# A nanobody against the helical face of a bacterial UPF0033 domain

A protein surface that mixes exposed hydrocarbon with charged groups poses a chemical problem: a binder must cover the nonpolar patches without stripping water from charges it cannot compensate. The site considered here, on a bacterial UPF0033 domain-containing protein, is such a surface. Its helices and an adjoining loop present leucines, a methionine and a proline among glutamates, a lysine, an arginine and small polar residues.

Target sequence: MAEIVDARGLSCPEPVLLTLETIKKLGKGEIEILVDTDTSRENVSRAAQSMGWQIVEVQQEEAWYRVKISKD

Starting nanobody: QVQLVESGGGMVQPGGSLRLSCAASGFTFSISLMSWVRRAPGKGPEWVSYIDEDGDFIIYADSVKGRFTISRDNAKNTLYLQMNSLKPEDTALYYCARHEIIGGRIETYWGQGTQVTVSS

Predicted starting complex, target first:
């Protein structure tokens, strides 16, 4: 069951902070992060990888991105 | 009344080192979540590093990992960024950022930034 982090409308580094907070609370599992800029997508991905989480999928919607991450 | 004042920027040659400081006042620094963020010319803001309130949880962007070290001194209300092995692509305005998370909302407060220029 994936946890959803909706960070659309937020500015750097806020999407990263929400992502890190969720990662810290869960420790492992699946998270989907919603962001609306390329900068946020890149920063969230870097933060997740720095925490040992894998980028499973990046799905581009019309005006935003869905970034799926996981850690066993 | 909240103030974040960055210092320590300057011009340095590739391979050099700089230490940035961020002096904080007007809030309780010891319980604050802090980041360094940089903005290169013509680019959007790039998150660099994050440190939690007591320094037990620290992360870095891959682009700076192994070269930059974030730290804090809660007794002096100061955040630091030690930058080693600097590269031209590290040229940017570096901001200290304070974060609060209240009820799932994030509030971010910025300093003025300190310029780092890595050039021959």
């Amino acid at each position: 069951m994936a946890e959803i982090v909706d960070a659309r409308g937020l500015s750097c580094p806020e999407p990263v902070l929400l992502t890190l907070e969720t990662i810290k609370k869960l420790g492992k599992g699946e998270i989907e992060i919603l962001v609306d800029t390329d900068t946020s997508r890149e920063n969230v991905s870097r933060a997740a990888q720095s925490m040992g989480w894998q980028i499973v999928e990046v799905q581009q919607e019309e005006a935003w991105y869905r970034v799926k991450i996981s850690k066993d | 009344q909240v103030q974040l004042v960055e210092s320590g920027g300057g011009m340095v040659q590739p391979g050099g080192s700089l230490r940035l400081s961020c002096a904080a006042s007007g809030f309780t620094f010891s319980i604050s979540l802090m980041s360094w963020v940089r903005r290169a010319p013509g680019k959007g803001p790039e998150w660099v590093s994050y440190i939690d309130e007591d320094g037990d949880f620290i992360i870095y962007a891959d682009s700076v990992k192994g070269r930059f070290t974030i730290s804090r001194d809660n007794a002096k209300n100061t955040l630091y960024l030690q930058m080693n092995s600097l590269k031209p692509e590290d040229t940017a305005l570096y901001y200290c950022a304070r974060h609060e998370i209240i009820g799932g909302r994030i509030e971010t407060y910025w300093g003025q930034g300190t310029q780092v220029t890595v050039s021959s």

All structures and binding effects described here come from computation, not experiment. Each step makes one replacement in the parent, the best-ranked design up to that point, and is compared with it. Replacements are always in the binder, and residues are numbered sequentially along each chain rather than by an antibody scheme.

## CDR2 position 59 and CDR1 position 35

Step 1 makes I59R in CDR2, where the isoleucine rests against target L20 and M51. Predicted binding is essentially unchanged, and the starting design remains the parent. Arginine reaches the same residues, probably because its aliphatic stem can stand in for isoleucine. Elsewhere, binder Y50 gains a hydrogen bond to target E21 and binder I106 meets target L10, without evident benefit.

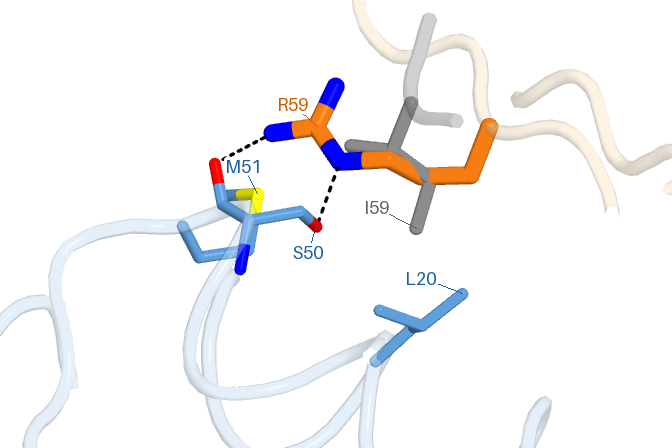
I59R beside target L20, S50 and M51, with the old side chain in gray, the new one in orange and target residues in blue. These views use one predicted model apiece and draw its polar contacts as dashes; the text counts only contacts that most of the models share.

Step 2, S35R, replaces a CDR1 serine that only grazes target P13 and L17. Predicted binding is reduced, so serine stays. The variant cannot be placed reliably on the target, which leaves no contacts to interpret. A long, charged side chain plausibly fits poorly against this nonpolar spot.

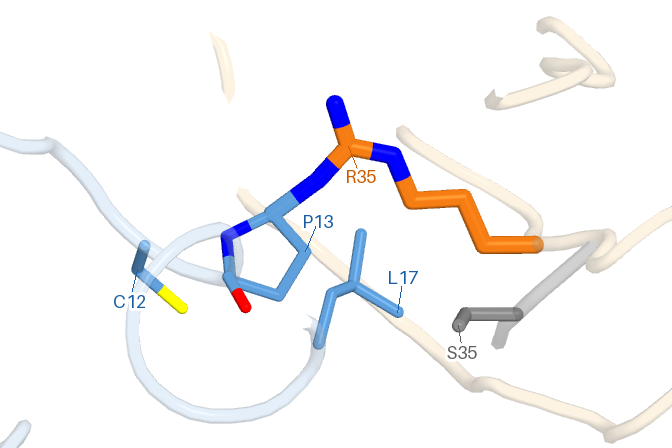
S35R with target C12, P13 and L17.

In step 3, I59T puts threonine in place of the isoleucine lying on target L20 and M51. Predicted binding is improved, and the variant becomes the parent. Threonine keeps that packing, binder L33 now touches target E21, and the Y50 and I106 contacts of step 1 reappear. Those last contacts did not help before, so the gain may instead reflect the fit of a smaller, hydroxyl-bearing side chain near target S50.

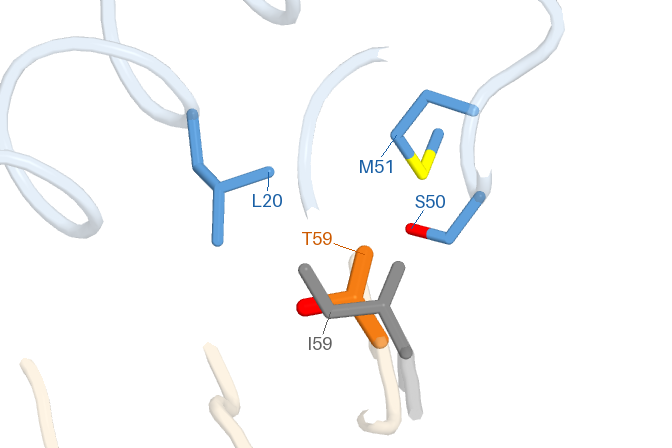
I59T shown against target L20, S50 and M51.

Step 4 introduces S35L at the serine that lies just within reach of target P13 and L17. This replacement improves predicted binding and is carried forward. Leucine packs against both residues, presumably filling nonpolar space that serine leaves open, without the charge of arginine. The framework also resettles: binder V37 meets target C12, while binder P45 touches target T39 and forms a backbone hydrogen bond to target N43. Binder V37, W47 and H99 give up their packing against target P13.

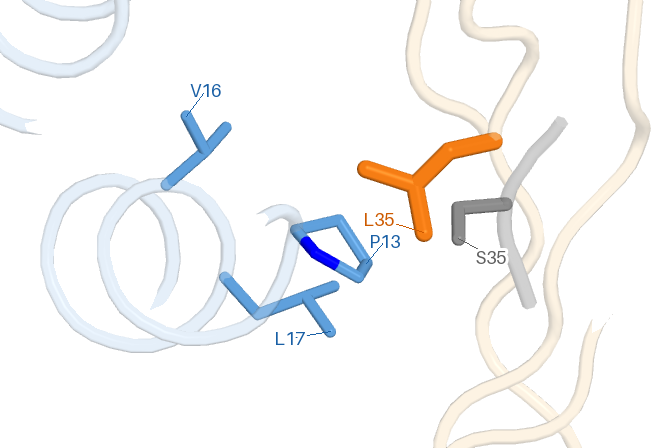
S35L next to target P13, V16 and L17.

## CDR3 position 108 and the CDR2 strand

Step 5 tests T108W in CDR3, where threonine contacts target P13 and E14 and hydrogen-bonds to the latter. With predicted binding about the same, the parent is retained. Tryptophan covers those residues and target L17 but lacks the hydrogen bond, and binder L35 loses its hold on target P13 and L17. The gains and losses may simply cancel.

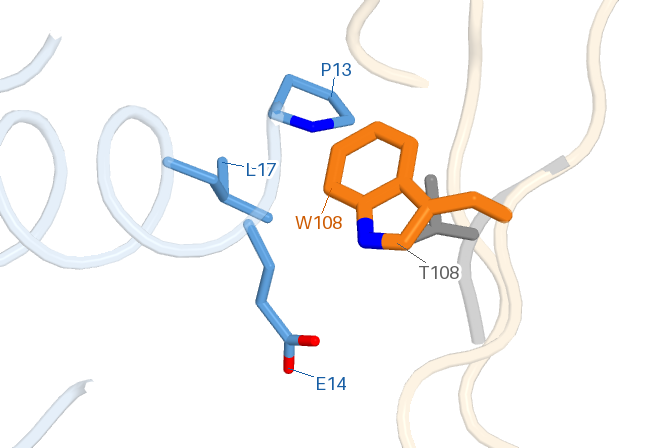
T108W with target P13, E14 and L17.

Step 6, F57D, exchanges a CDR2 phenylalanine that lies across target K24 and M51. Predicted binding is greatly reduced, and phenylalanine is kept. Aspartate forms a salt bridge with target K24 but no longer reaches M51. Meanwhile binder D52 loses its own bridge to that lysine, binder Y50 its bond to target E21, and binder T59 its contact with target L20. The new carboxylate appears to compete with an existing one while sacrificing nonpolar cover.

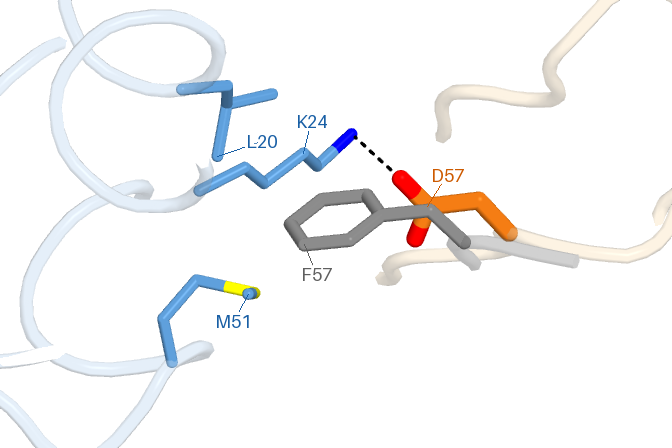
F57D near target L20, K24 and M51.

Step 7 makes T59M. In the current parent, this threonine sits against target L20 and M51 and hydrogen-bonds to the side chain and backbone of target S50. Predicted binding is sharply reduced, and the replacement is dropped. No dependable model of the complex emerges. Loss of the hydroxyl is a likely contributor, whereas length alone is a poor explanation, since arginine ranked level with isoleucine here.

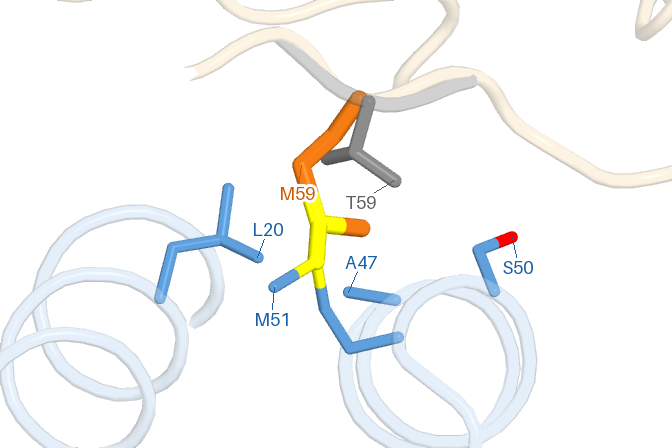
T59M among target L20, A47, S50 and M51.

## CDR3 position 99

Step 8 applies H99S near the base of CDR3, where histidine leans on target L17. Predicted binding is improved, making this variant the parent. Serine only brushes target P13, E14 and L17, and binder L33 takes over from L35 in contacting target L17. Since serine contributes so little directly, the benefit probably comes from removing a ring from a crowded part of the interface.

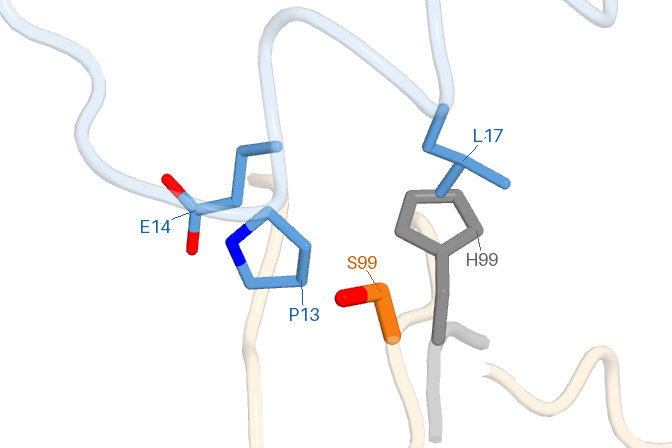
H99S facing target P13, E14 and L17.

Step 9, S99Y, replaces that serine and its marginal contacts with target P13, E14 and L17. The result is a large reduction in predicted binding, and serine remains. Tyrosine packs against target L17, as histidine did. The contacts alone do not explain the size of the loss, but a bulky ring may keep the surrounding surfaces from seating properly.

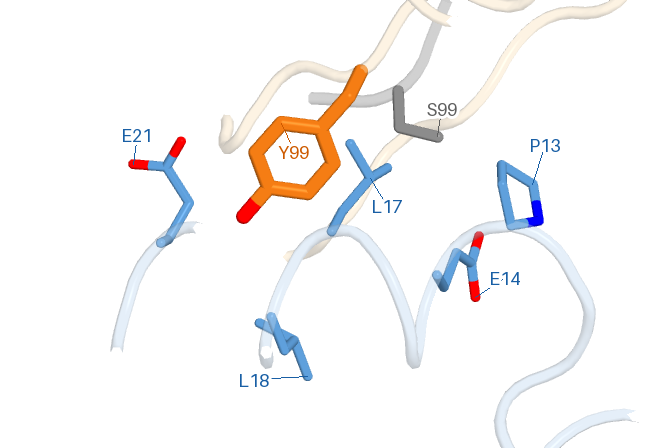
S99Y with target P13, E14, L17, L18 and E21.

## CDR2 along the target helix from L17 to K24

In step 10, Y50Q alters a CDR2 tyrosine that covers target L17 and L20 and hydrogen-bonds to target E21. Predicted binding is reduced, so the parent stands. Glutamine retains only the L20 contact, and binder T59 loses its hydrogen bonds to target S50. Binder L35 and I106 pick up target L17, apparently without making up for a side chain that supplies both a broad ring and a well-placed hydroxyl.

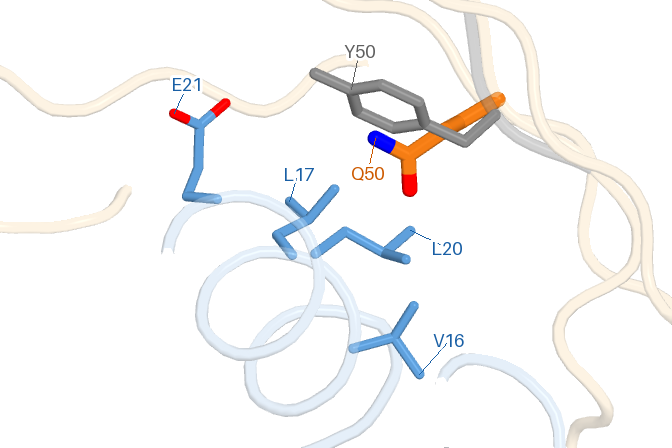
Y50Q alongside target V16, L17, L20 and E21.

Step 11 makes D52S at the CDR2 aspartate that forms a salt bridge with target K24. Predicted binding is effectively unchanged, and aspartate is retained. Serine scarcely reaches the lysine. The bridge therefore seems to add little, as is common for exposed ion pairs whose partners are already well solvated by water.

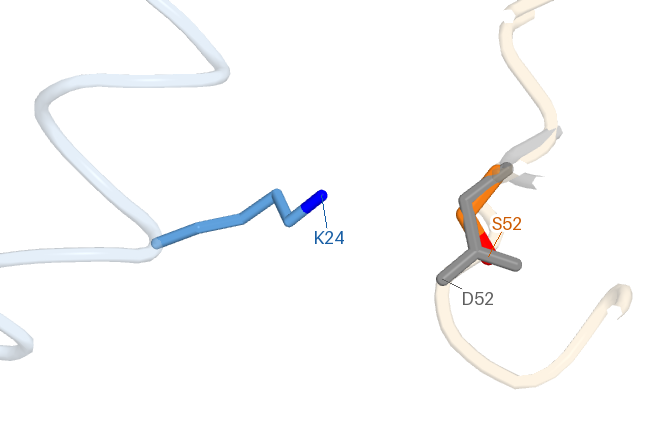
D52S opposite target K24.

Step 12 tests F57M at the phenylalanine resting on target K24 and M51. This leaves predicted binding about the same and is not carried forward. Methionine preserves those contacts and also touches target L20. Set beside the aspartate variant, this suggests that the position needs nonpolar bulk but not necessarily an aromatic ring.

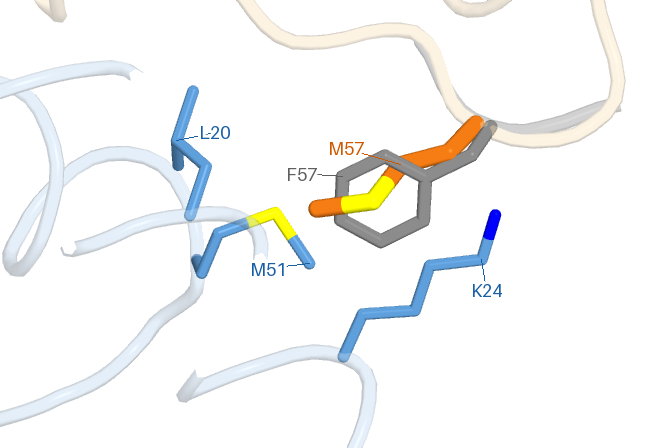
F57M with target L20, K24 and M51.

## CDR3 and CDR2 around target E14 and L17

Step 13, T108Y, replaces the threonine that touches target P13 and E14 and hydrogen-bonds to the glutamate. Predicted binding is strongly reduced, and threonine stays. Tyrosine still contacts both residues, without the hydrogen bond. Tryptophan also lost that bond and was tolerated, albeit in an earlier parent and with an added contact to target L17, so the contacts do not fully account for this penalty.

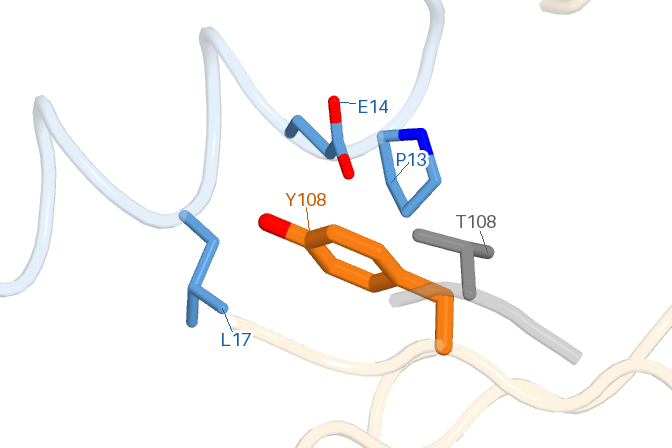
T108Y beside target P13, E14 and L17.

Step 14 introduces S99F where serine lightly skims target P13, E14 and L17. Predicted binding is reduced, and the variant is set aside. Phenylalanine packs against all of these residues, but binder Y50 loses target L17 and binder V37 shifts from target C12 to P13. As with histidine and tyrosine, a ring here seems to cost more in crowding than it returns in contact.

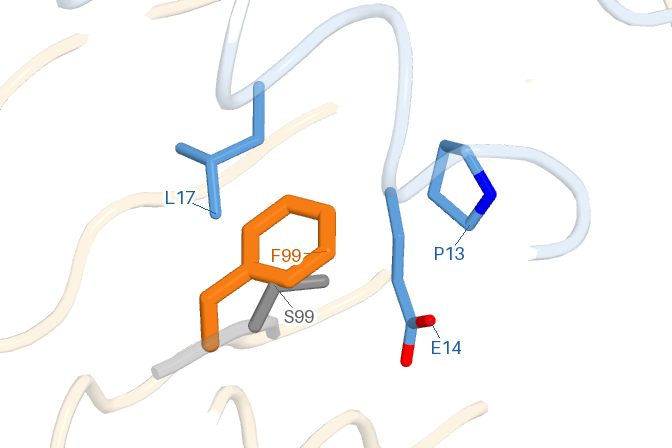
S99F shown with target P13, E14 and L17.

Step 15 makes Y50R at the tyrosine that spans target L17 and L20 and bonds to target E21. Predicted binding is greatly reduced, leaving the parent in place. Arginine forms a salt bridge with E21 but abandons the leucines and brings its positive charge close to target K24. Binder W47 also loses its packing against target N43, and binder T59 its hydrogen bonds to target S50. Lost packing and charge repulsion probably outweigh the new ion pair.

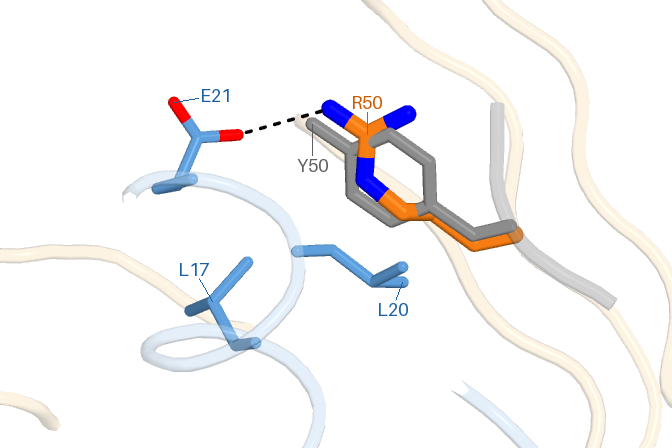
Y50R near target L17, L20 and E21.

Step 16, I106V, shortens a CDR3 isoleucine that contacts target L10, E14 and L18. Predicted binding is nearly unchanged, and isoleucine is kept. Valine maintains the E14 and L18 contacts but falls short of L10, which suggests that this outlying contact matters little.

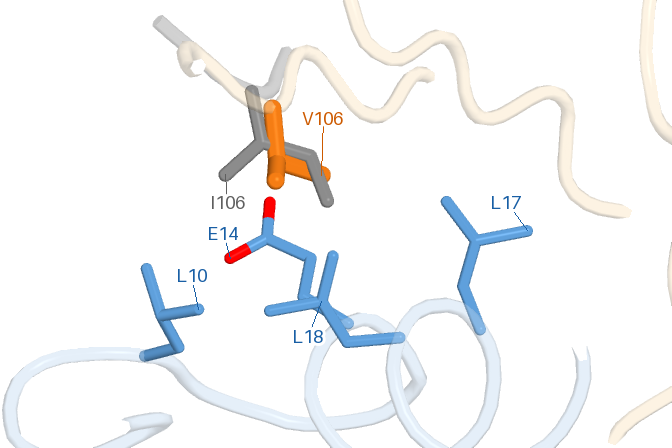
I106V with target L10, E14, L17 and L18.

## The assembled interface

The best-ranked design carries S35L+I59T+H99S. Its predicted binding is greatly improved over that of the starting nanobody, and its interface is modelled with confidence.

Final nanobody: QVQLVESGGGMVQPGGSLRLSCAASGFTFSISLMLWVRRAPGKGPEWVSYIDEDGDFITYADSVKGRFTISRDNAKNTLYLQMNSLKPEDTALYYCARSEIIGGRIETYWGQGTQVTVSS

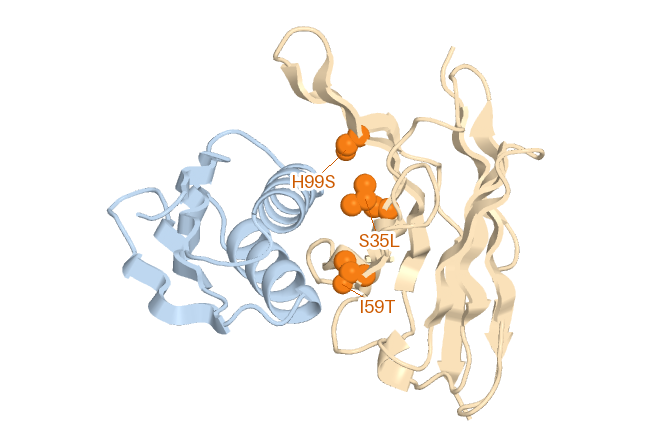
The whole final complex, with the target in pale blue, the binder in pale orange and side chains that differ from the start as orange spheres.

In this model the framework supplies much of the contact surface. Binder V37, P45 and W110 gather around target C12, with W110 also on target P13. Binder W47 lies against target V16, N43, R46, A47 and S50, binder E46 forms a salt bridge with target R46, and binder K65 hydrogen-bonds to the backbone of target S50. None of these binder positions is varied, so their individual importance is untested.

Among the CDR positions, the predictions favor side chains that cover the target's nonpolar residues and offer neutral hydrogen bonds to their polar neighbors. Binder positions 50, 57 and 59 appear to carry this part of the interface. Tyrosine at 50 spans target L17 and L20 while bonding to E21. Phenylalanine or methionine at 57 covers target K24 and M51, and threonine at 59 combines compact packing with hydrogen bonds to target S50.

Near target P13, the predictions favor leucine at binder position 35 and a small residue, serine, at 99. Threonine suits position 108, where tryptophan is tolerated but tyrosine is not. There is more latitude at 52, which accepts serine, and at 106, which accepts valine.

The predictions disfavor rings at binder position 99, methionine at 59, glutamine at 50, and charged side chains aimed at nonpolar patches, namely arginine at 35 or 50 and aspartate at 57. On this target, a new salt bridge is not expected to repay the loss of hydrophobic packing.